# Designing a Minibinder Against TsaE

We begin with an 80-residue helical minibinder set against the tRNA threonylcarbamoyladenosine biosynthesis protein TsaE from unclassified Candidatus Peregrinibacteria.

Target: MPILISHCTQQTFELGKQLGLKLKPGNLVCLYGDLGAGKTVLTQGIAAGLGIDPQKIKSPTFVFARDYPLKKGRFYHLDLYRIEGKVSWQGLGLEEILGNPENICVIEWADRIQDDLPKKRIEVRIEGRGEGKRKIVIK

Starting design: SEEEKREIRAIADKLVEKLRKAPSPALFPILFLRFIFELQDKGLDVDGYFVEILEYIMEQAKDNPDIYNEFKEVYDEALQ

Structure prediction before any mutation:
């Protein structure tokens, strides 16, 4: 139940960067929170911690997924916002993406396929608190 | 365990020292996250002692309003 308070967008980015610096090949990060809670800003921070230009991070909401090269493997940014109900991800190739030990994956709206997600994952919940503040819980 | 609590408090003392020396309160959430990661890396029960950790930090920093108020805010969220 570790809780963090971000007081502004820049702190949300910097917290994401600290998480990105700790990530290792094979890690999966699942982001939860309402629309506009700051999930993409956090993902931009994570990307910066991985050595990816954060300005290249675009929301993949309408295209489902975007990927970016790492020195080894790839960074995948998935957004499941448009998926409703349970969805089989075997037919979409997600098993190969999430099963590759060289990939690092971030999934926004991960609750849309919670039952199919790997048990070994990092869960991050981000909730707005008004005035630019965010409550952030990392499990 | 009392041994685990003593180890957590020793690391929290180092956090408070870093917070006092920080050039800006804007760094406090970042320093706190790194402290949480250190406890987790050492296998310490951050979840089980989280409220006690916050109470300890607040007591050690009660003379410093910037630090105290930051961790009071986290503490209030943890009690909801």
């Amino acid at each position: 139940m570790p809780i963090l308070i971000s007081h502004c967008t820049q702190q949300t980015f910097e917290l994401g960067k600290q998480l990105g610096l700790k990530l290792k090949p094979g890690n999966l990060v699942c982001l939860y929170g309402d629309l506009g809670a700051g999930k993409t800003v956090l993902t931009q921070g994570i990307a910066a911690g991985l050595g990816i230009d954060p300005q290249k991070i675009k929301s993949p909401t309408f295209v489902f997924a975007r990927d970016y090269p790492l020195k080894k493997g790839r960074f995948y940014h998935l957004d499941l916002y448009r998926i409703e109900g349970k969805v089989s991800w075997q037919g979409l190739g997600l098993e190969e993406i999430l099963g590759n030990p060289e990939n690092i994956c971030v999934i926004e709206w991960a609750d849309r396929i919670q039952d199919d997600l790997p048990k070994k994952r990092i869960e991050v919940r981000i909730e707005g608190r008004g005035e630019g503040k965010r409550k952030i819980v990392i499990k | 365990s009392e041994e685990e609590k003593r180890e957590i408090r020793a690391i929290a003392d180092k956090l408070v020292e870093k917070l006092r020396k920080a050039p800006s309160p804007a760094l406090f959430p970042i320093l706190f996250l790194r402290f949480i990661f250190e406890l987790q890396d050492k296998g310490l029960d951050v979840d089980g002692y989280f409220v006690e950790i916050l109470e300890y930090i607040m007591e050690q920093a009660k003379d410093n309003p910037d630090i105290y108020n930051e961790f009071k805010e986290v503490y209030d969220e943890a009690l909801q």

The binder's second helix lies along a target helix running through Gln11 to Lys22. Its third helix meets the target's N-terminus, and its fourth reaches strands bearing Ile5, Arg129, Lys133 and Lys135.

Every structure and binding outcome here comes from computation, not experiment. Each mutant is compared with the parent sequence, meaning the best design so far, and all edits are to the binder.

## 1. R34P, F37V, D47M, E77D

Do R34P, F37V, D47M and E77D leave the target more firmly bound?

Result: No, far less firmly, by prediction. No reliable pose emerges. The edits disturb contacts with target Gln18, Lys22, Met1 and Arg129, and proline can disrupt a helix, but we cannot single out a cause.

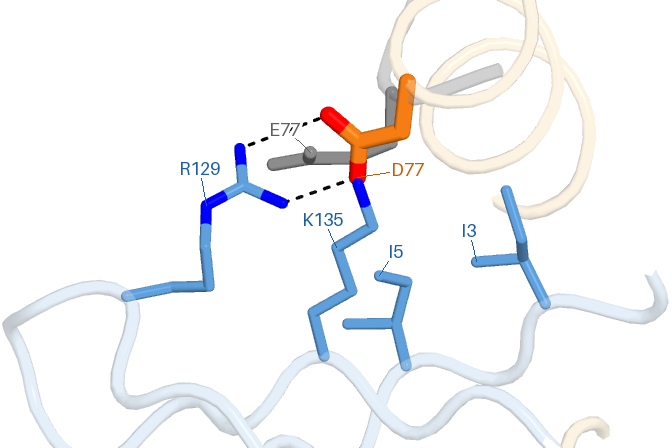
E77D near target Ile5, Arg129 and Lys135, with the old side chain gray, the new one orange and target residues blue. Dashes in these pictures mark polar contacts in a single prediction; the text counts only contacts that most of the models share.

## 2. P29L, E70N, E73L, E77D

Would this mutant outcompete the parent sequence?

Result: No, it would plausibly lose badly. Its placement is uncertain. Binder Pro29 originally rests on target Gln11, while the replaced glutamates engage target His7, Lys133, Arg129 and Lys135, so lost charge pairing may contribute.

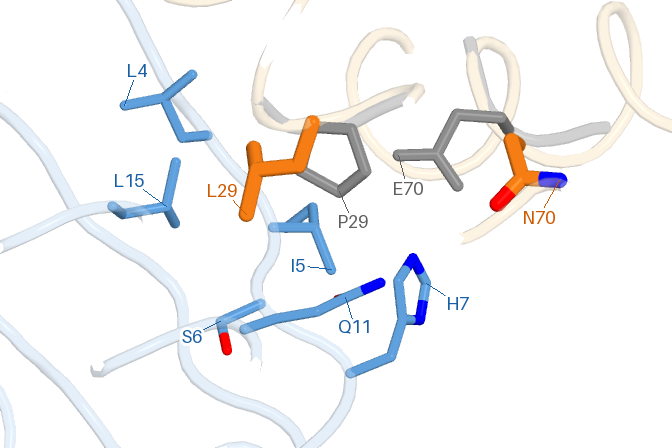
P29L and E70N overlaid on the earlier pose, near target His7, Gln11 and Leu15.

## 3. E77R

Should E77R bind worse than the parent sequence?

Result: Yes, it should bind far worse. The model cannot place it convincingly. Binder Glu77, in helix 4, forms salt bridges with target Arg129 and Lys135, and arginine probably turns that attraction into repulsion.

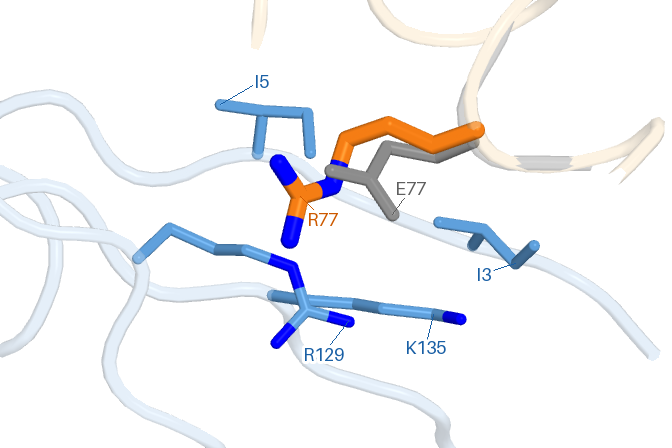
E77R overlaid on the earlier pose, beside target Arg129 and Lys135.

## 4. A26L, F32H, L33Y, E70K

What do these edits do to binding?

Result: A large predicted reduction. No dependable pose remains. Binder Phe32 and Leu33 normally cover target Leu4, a greasy surface that may suit polar rings poorly, though the other edits could also matter.

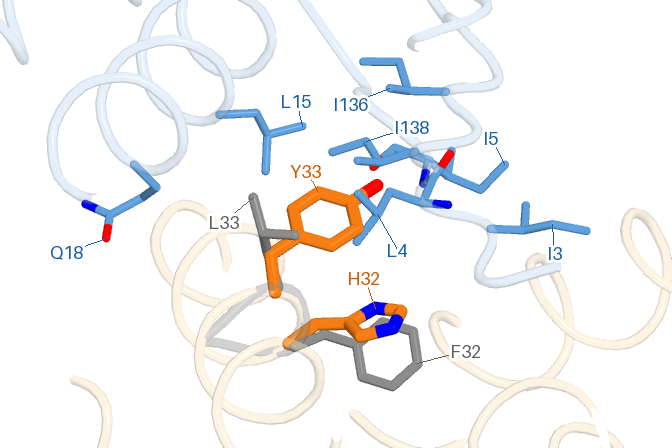
L33Y and F32H overlaid on the earlier pose, near target Leu4, Leu15 and Ile138.

## 5. D47E

Does D47E give a firmer hold on the target?

Result: Yes, a firmer one is predicted. In helix 3, binder Asp47 hydrogen-bonds to the backbone of target Met1, whereas Glu47 packs against that residue. The extra methylene may improve its reach. D47E joins the parent sequence.

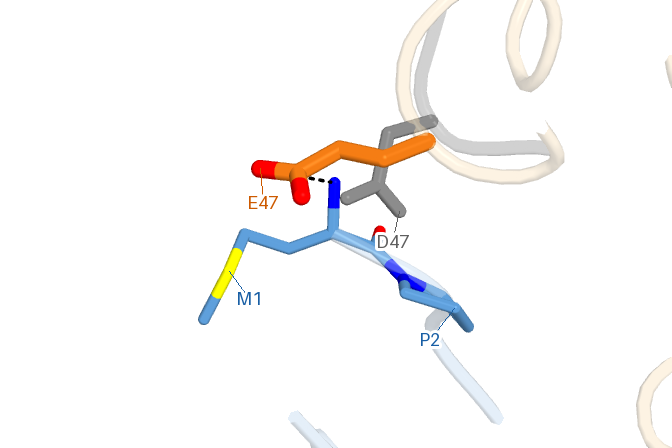
D47E beside target Met1 and Pro2.

## 6. I36V, D41R, F50Y, A78H

Would this combination beat the parent sequence?

Result: No, it is expected to lose heavily. Its pose is unresolved. D41R puts a positive charge where aspartate pairs with target Lys22, a plausible liability, while I36V and F50Y alter side chains covering target Pro2.

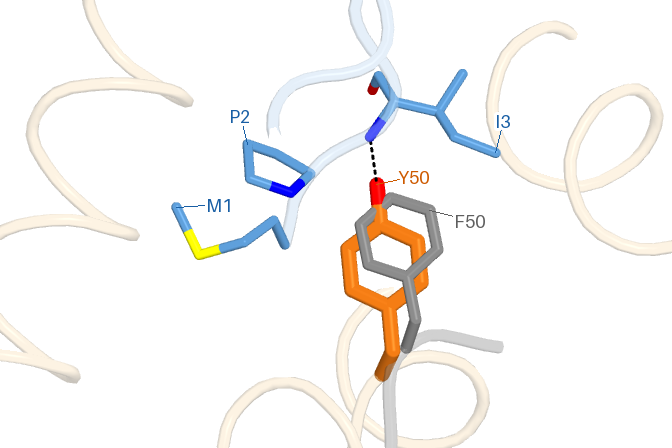
F50Y near target Met1, Pro2 and Ile3.

## 7. F37V

Should we expect weaker binding from F37V?

Result: Yes, much weaker in the model. Binder Phe37, in helix 2, spans target Gln18, Leu19 and Lys22. Valine reaches only Lys22, and binder Asp41 loses its salt bridge. Despite some new packing elsewhere, the ring's breadth seems important.

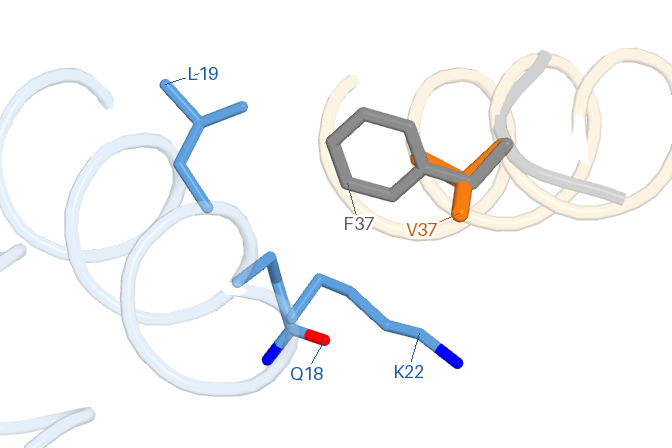
F37V facing target Gln18, Leu19 and Lys22.

## 8. L33F

What is the binding outcome of L33F?

Result: A predicted reduction. Binder Leu33 sits on target Leu4 and Leu15. Phenylalanine adds target Gln18, Leu19 and Ile138, but binder Phe37 loses Gln18. The larger ring may crowd its neighbor: more contact need not mean a better fit.

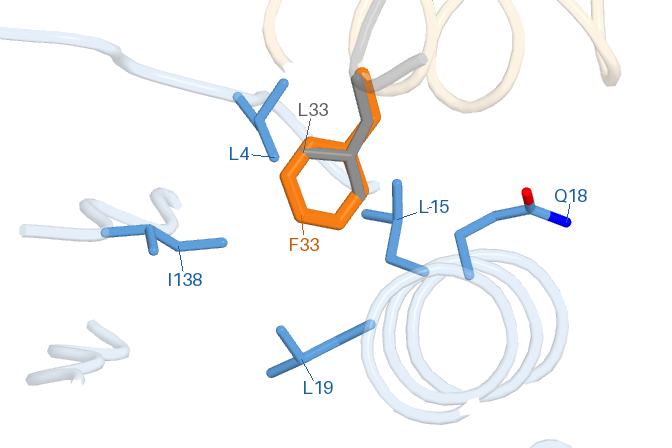
L33F among target Leu4, Leu15, Gln18, Leu19 and Ile138.

## 9. I30R, D41N, E73L, E77M

Is the target held more firmly with these edits?

Result: No, the computed hold is far weaker. No trustworthy arrangement appears. The acids pairing with target Lys22, Arg129, Lys133 and Lys135 all become neutral, a likely cost, and arginine replaces the isoleucine resting on target Glu14 and Gln18.

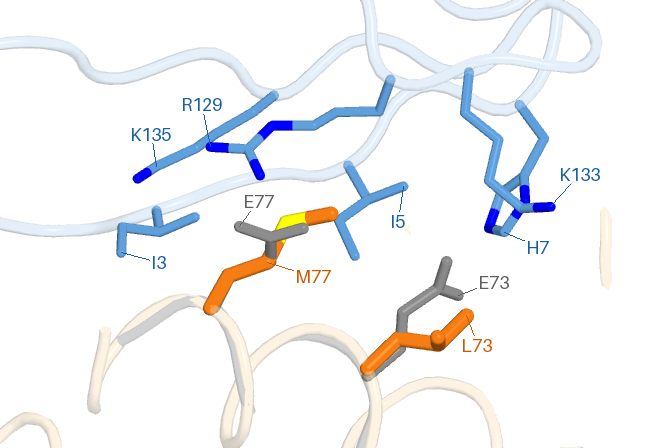
E77M and E73L near target Arg129, Lys133 and Lys135.

## 10. E73D

Would E73D outcompete the parent sequence?

Result: Plausibly not; they look evenly matched. Aspartate gives up packing on target Ile5 and a hydrogen bond to His7, but keeps the Lys133 salt bridge, while binder Val74 picks up Ile5. Charge may matter more than length here. We keep Glu73.

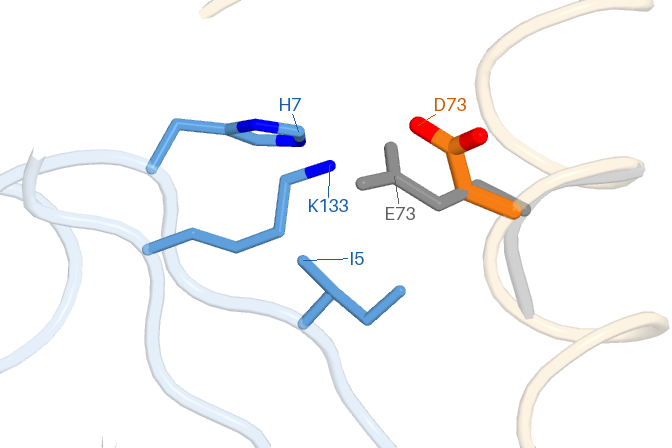
E73D near target Ile5, His7 and Lys133.

## 11. E77D

Should E77D alone weaken binding?

Result: Yes, the prediction is far worse. Aspartate keeps the salt bridge to target Arg129 but loses the one to Lys135, along with glutamate's packing, including on Ile5. This position apparently needs length as well as charge.

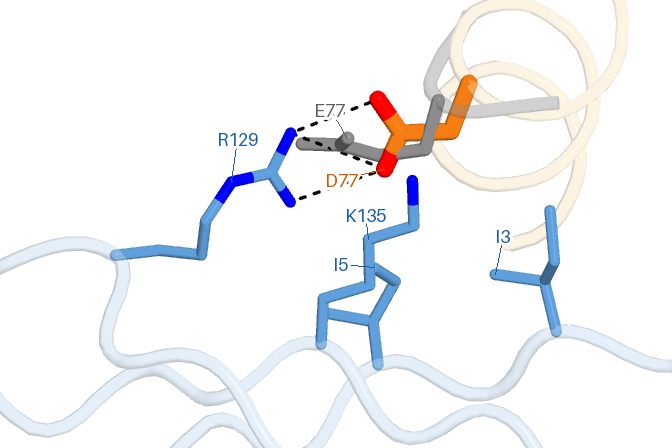
E77D beside target Ile5, Arg129 and Lys135.

## 12. L33V, E70Q, V74I, E77N

How does binding respond to this set?

Result: A steep predicted drop. The pose becomes uncertain. Asparagine lacks the charge and reach of binder Glu77, and valine may underfill the site at target Leu4 and Leu15, but neither edit is isolated.

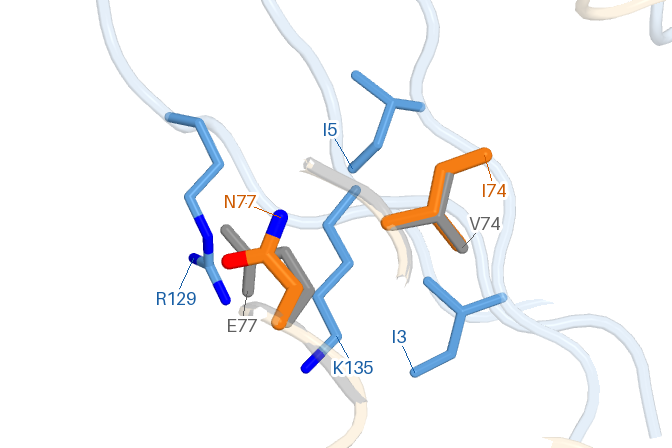
E77N and V74I overlaid on the earlier pose, near target Ile3, Arg129 and Lys135.

## 13. A26N, L33I, R34L, E73Y

Do these edits tighten the hold?

Result: No, they are predicted to loosen it greatly. No credible pose is found. Tyrosine removes the charge facing target Lys133, leucine cannot hydrogen-bond to target Gln18, and isoleucine reshapes the side chain over target Leu15. Any could contribute.

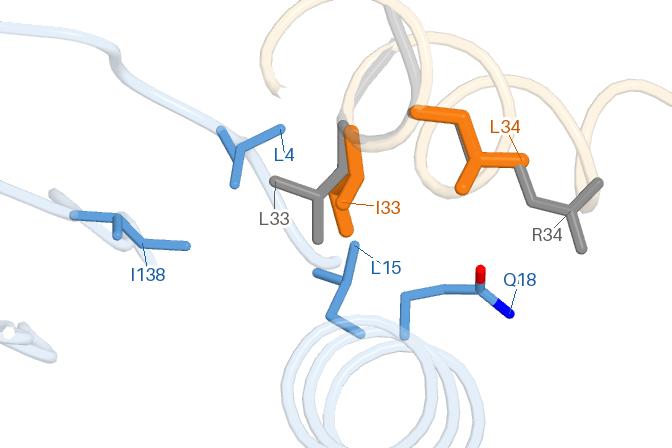
L33I and R34L overlaid on the earlier pose, near target Leu4, Leu15 and Gln18.

## 14. P29I, R34L, F37K, F50I

Would this mutant win the target from the parent sequence?

Result: No, it would plausibly lose by a wide margin. We get no settled placement. Binder Phe37 and Phe50 lose rings covering target Leu19 and Pro2, respectively, and the new lysine may repel target Lys22.

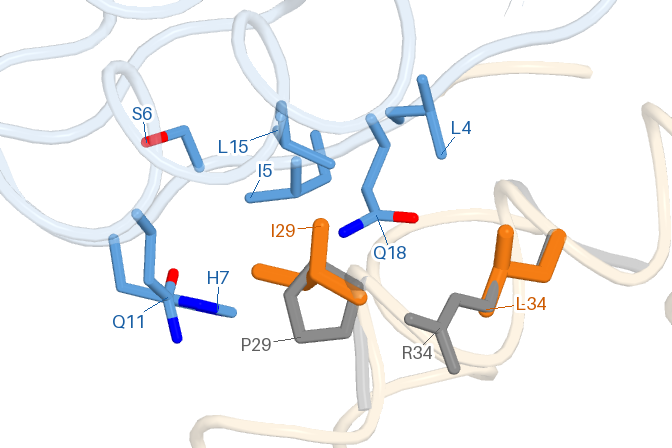
P29I and R34L overlaid on the earlier pose, near target Gln11, Leu15 and Gln18.

## 15. P25V, R34L, V46I, E70F

Should this mutant bind worse?

Result: No, it should bind about the same. Binder Leu34 loses arginine's hydrogen bond to target Gln18, while Ile46 gains packing on target Pro2 and Phe70 on target His7. Position 25 still only grazes the target. Gains may offset losses, and none of these edits is kept.

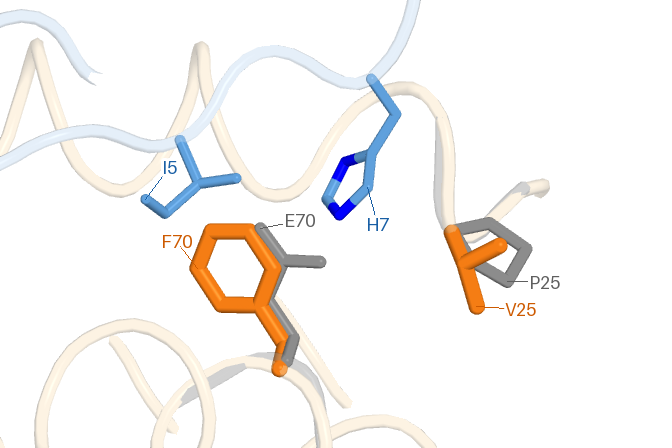
E70F and P25V, with target Ile5 and His7.

## 16. A78K

What does A78K do to binding?

Result: No meaningful predicted shift. Near the binder's C-terminus, alanine just brushes target Ile3. Lysine packs there and hydrogen-bonds to the target's Met1 backbone, but ordering a flexible side chain may cancel the benefit. Ala78 stays.

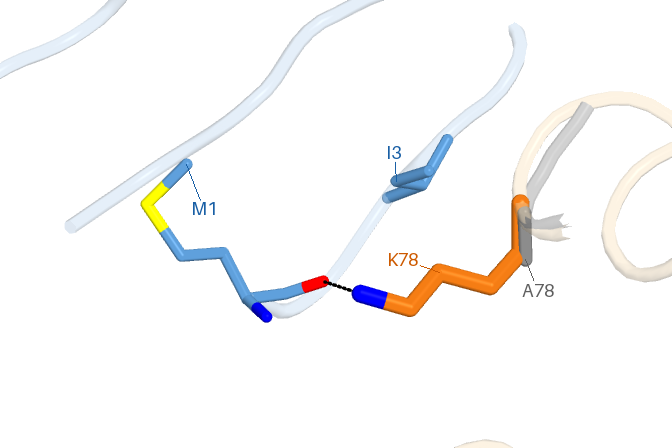
A78K near target Met1 and Ile3.

## 17. R34Q

Does R34Q leave the target more firmly bound?

Result: Yes, more firmly in the model. Both arginine and glutamine pack against target Gln18 and hydrogen-bond to it, so contacts do not explain the gain. Perhaps it helps to shed positive charge while keeping that bond, which leucine cannot do. R34Q is carried forward.

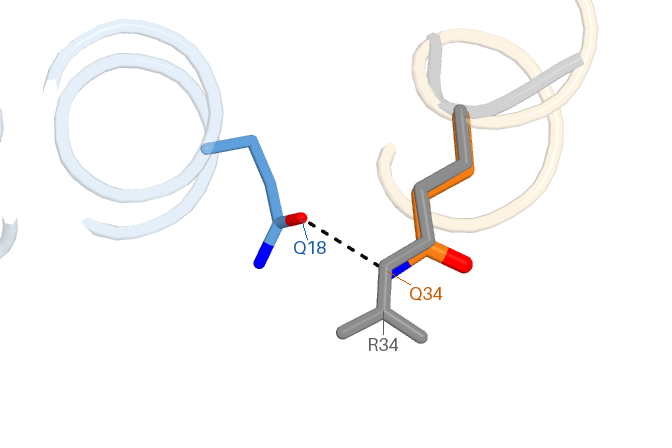
R34Q beside target Gln18.

## 18. K14E, A26D, K42R, V51I

Would these edits outcompete the parent sequence?

Result: Yes, plausibly they would. Binder position 26 keeps its backbone hydrogen bond to target Gln11, and the others make no lasting target contact. Added negative charge or a steadier fold might help, but the contacts leave the gain unexplained. All four enter the parent sequence.

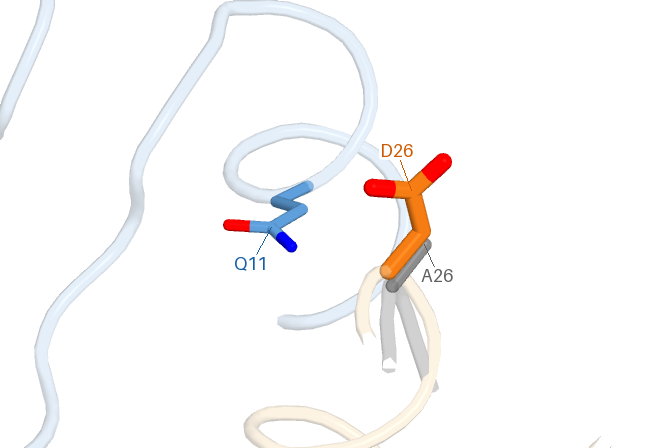
A26D beside target Gln11.

## 19. V46P

Should V46P bind worse than the parent sequence?

Result: No, it should bind about equally well. Binder Val46, in helix 3, only skims target Pro2, and proline loses that touch, so there is probably little to forfeit. Val46 stays.

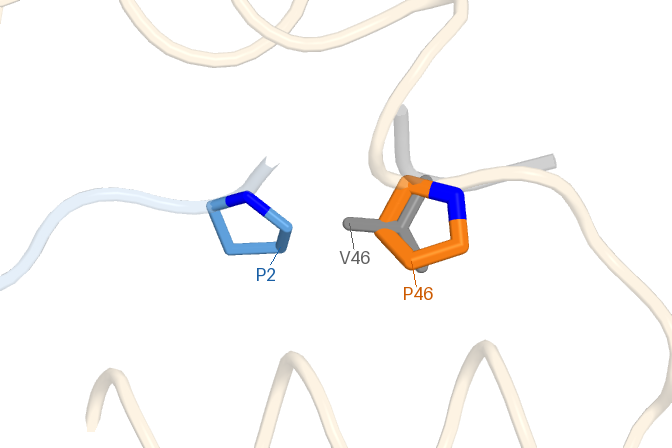
V46P near target Pro2.

## What the target wants

The best design carries K14E, A26D, R34Q, K42R, D47E and V51I. It has a confidently modelled interface and is predicted to bind far better than the starting design.

Final design: SEEEKREIRAIADELVEKLRKAPSPDLFPILFLQFIFELQDRGLDVEGYFIEILEYIMEQAKDNPDIYNEFKEVYDEALQ

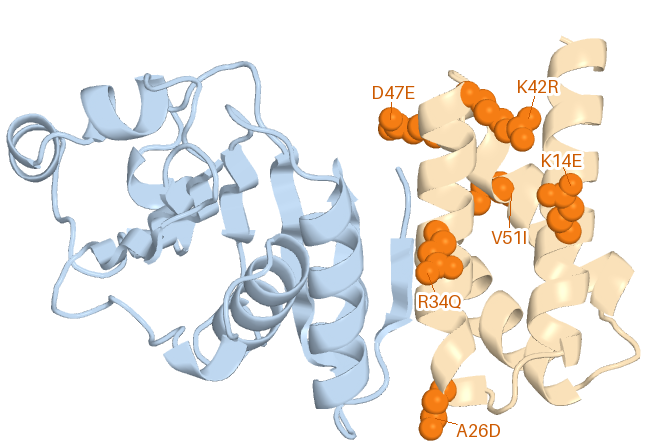
The final complex, with the target pale blue, the binder pale orange and side chains that differ from the start as orange spheres.

The predictions favor a fitted hydrophobic center on binder helix 2: a broad ring at Phe37 over target Leu19, and leucine rather than phenylalanine at 33, against target Leu4 and Leu15. Binder Phe32, Ile36 and Phe50 extend this cover along the target's N-terminal stretch, though none is tested alone.

Around that center, they favor acids facing the target's positive charges. Binder Glu77 needs its full reach to target Arg129 and Lys135, position 73 accepts either acid opposite target Lys133, and Asp41 pairs with target Lys22. They also prefer glutamine at 34 for target Gln18 and glutamate at 47 for target Met1.

The models argue against shrinking Phe37, crowding position 33, and shortening Glu77 or reversing its charge. Extra contacts at the rim, as at binder position 78, bring no predicted gain.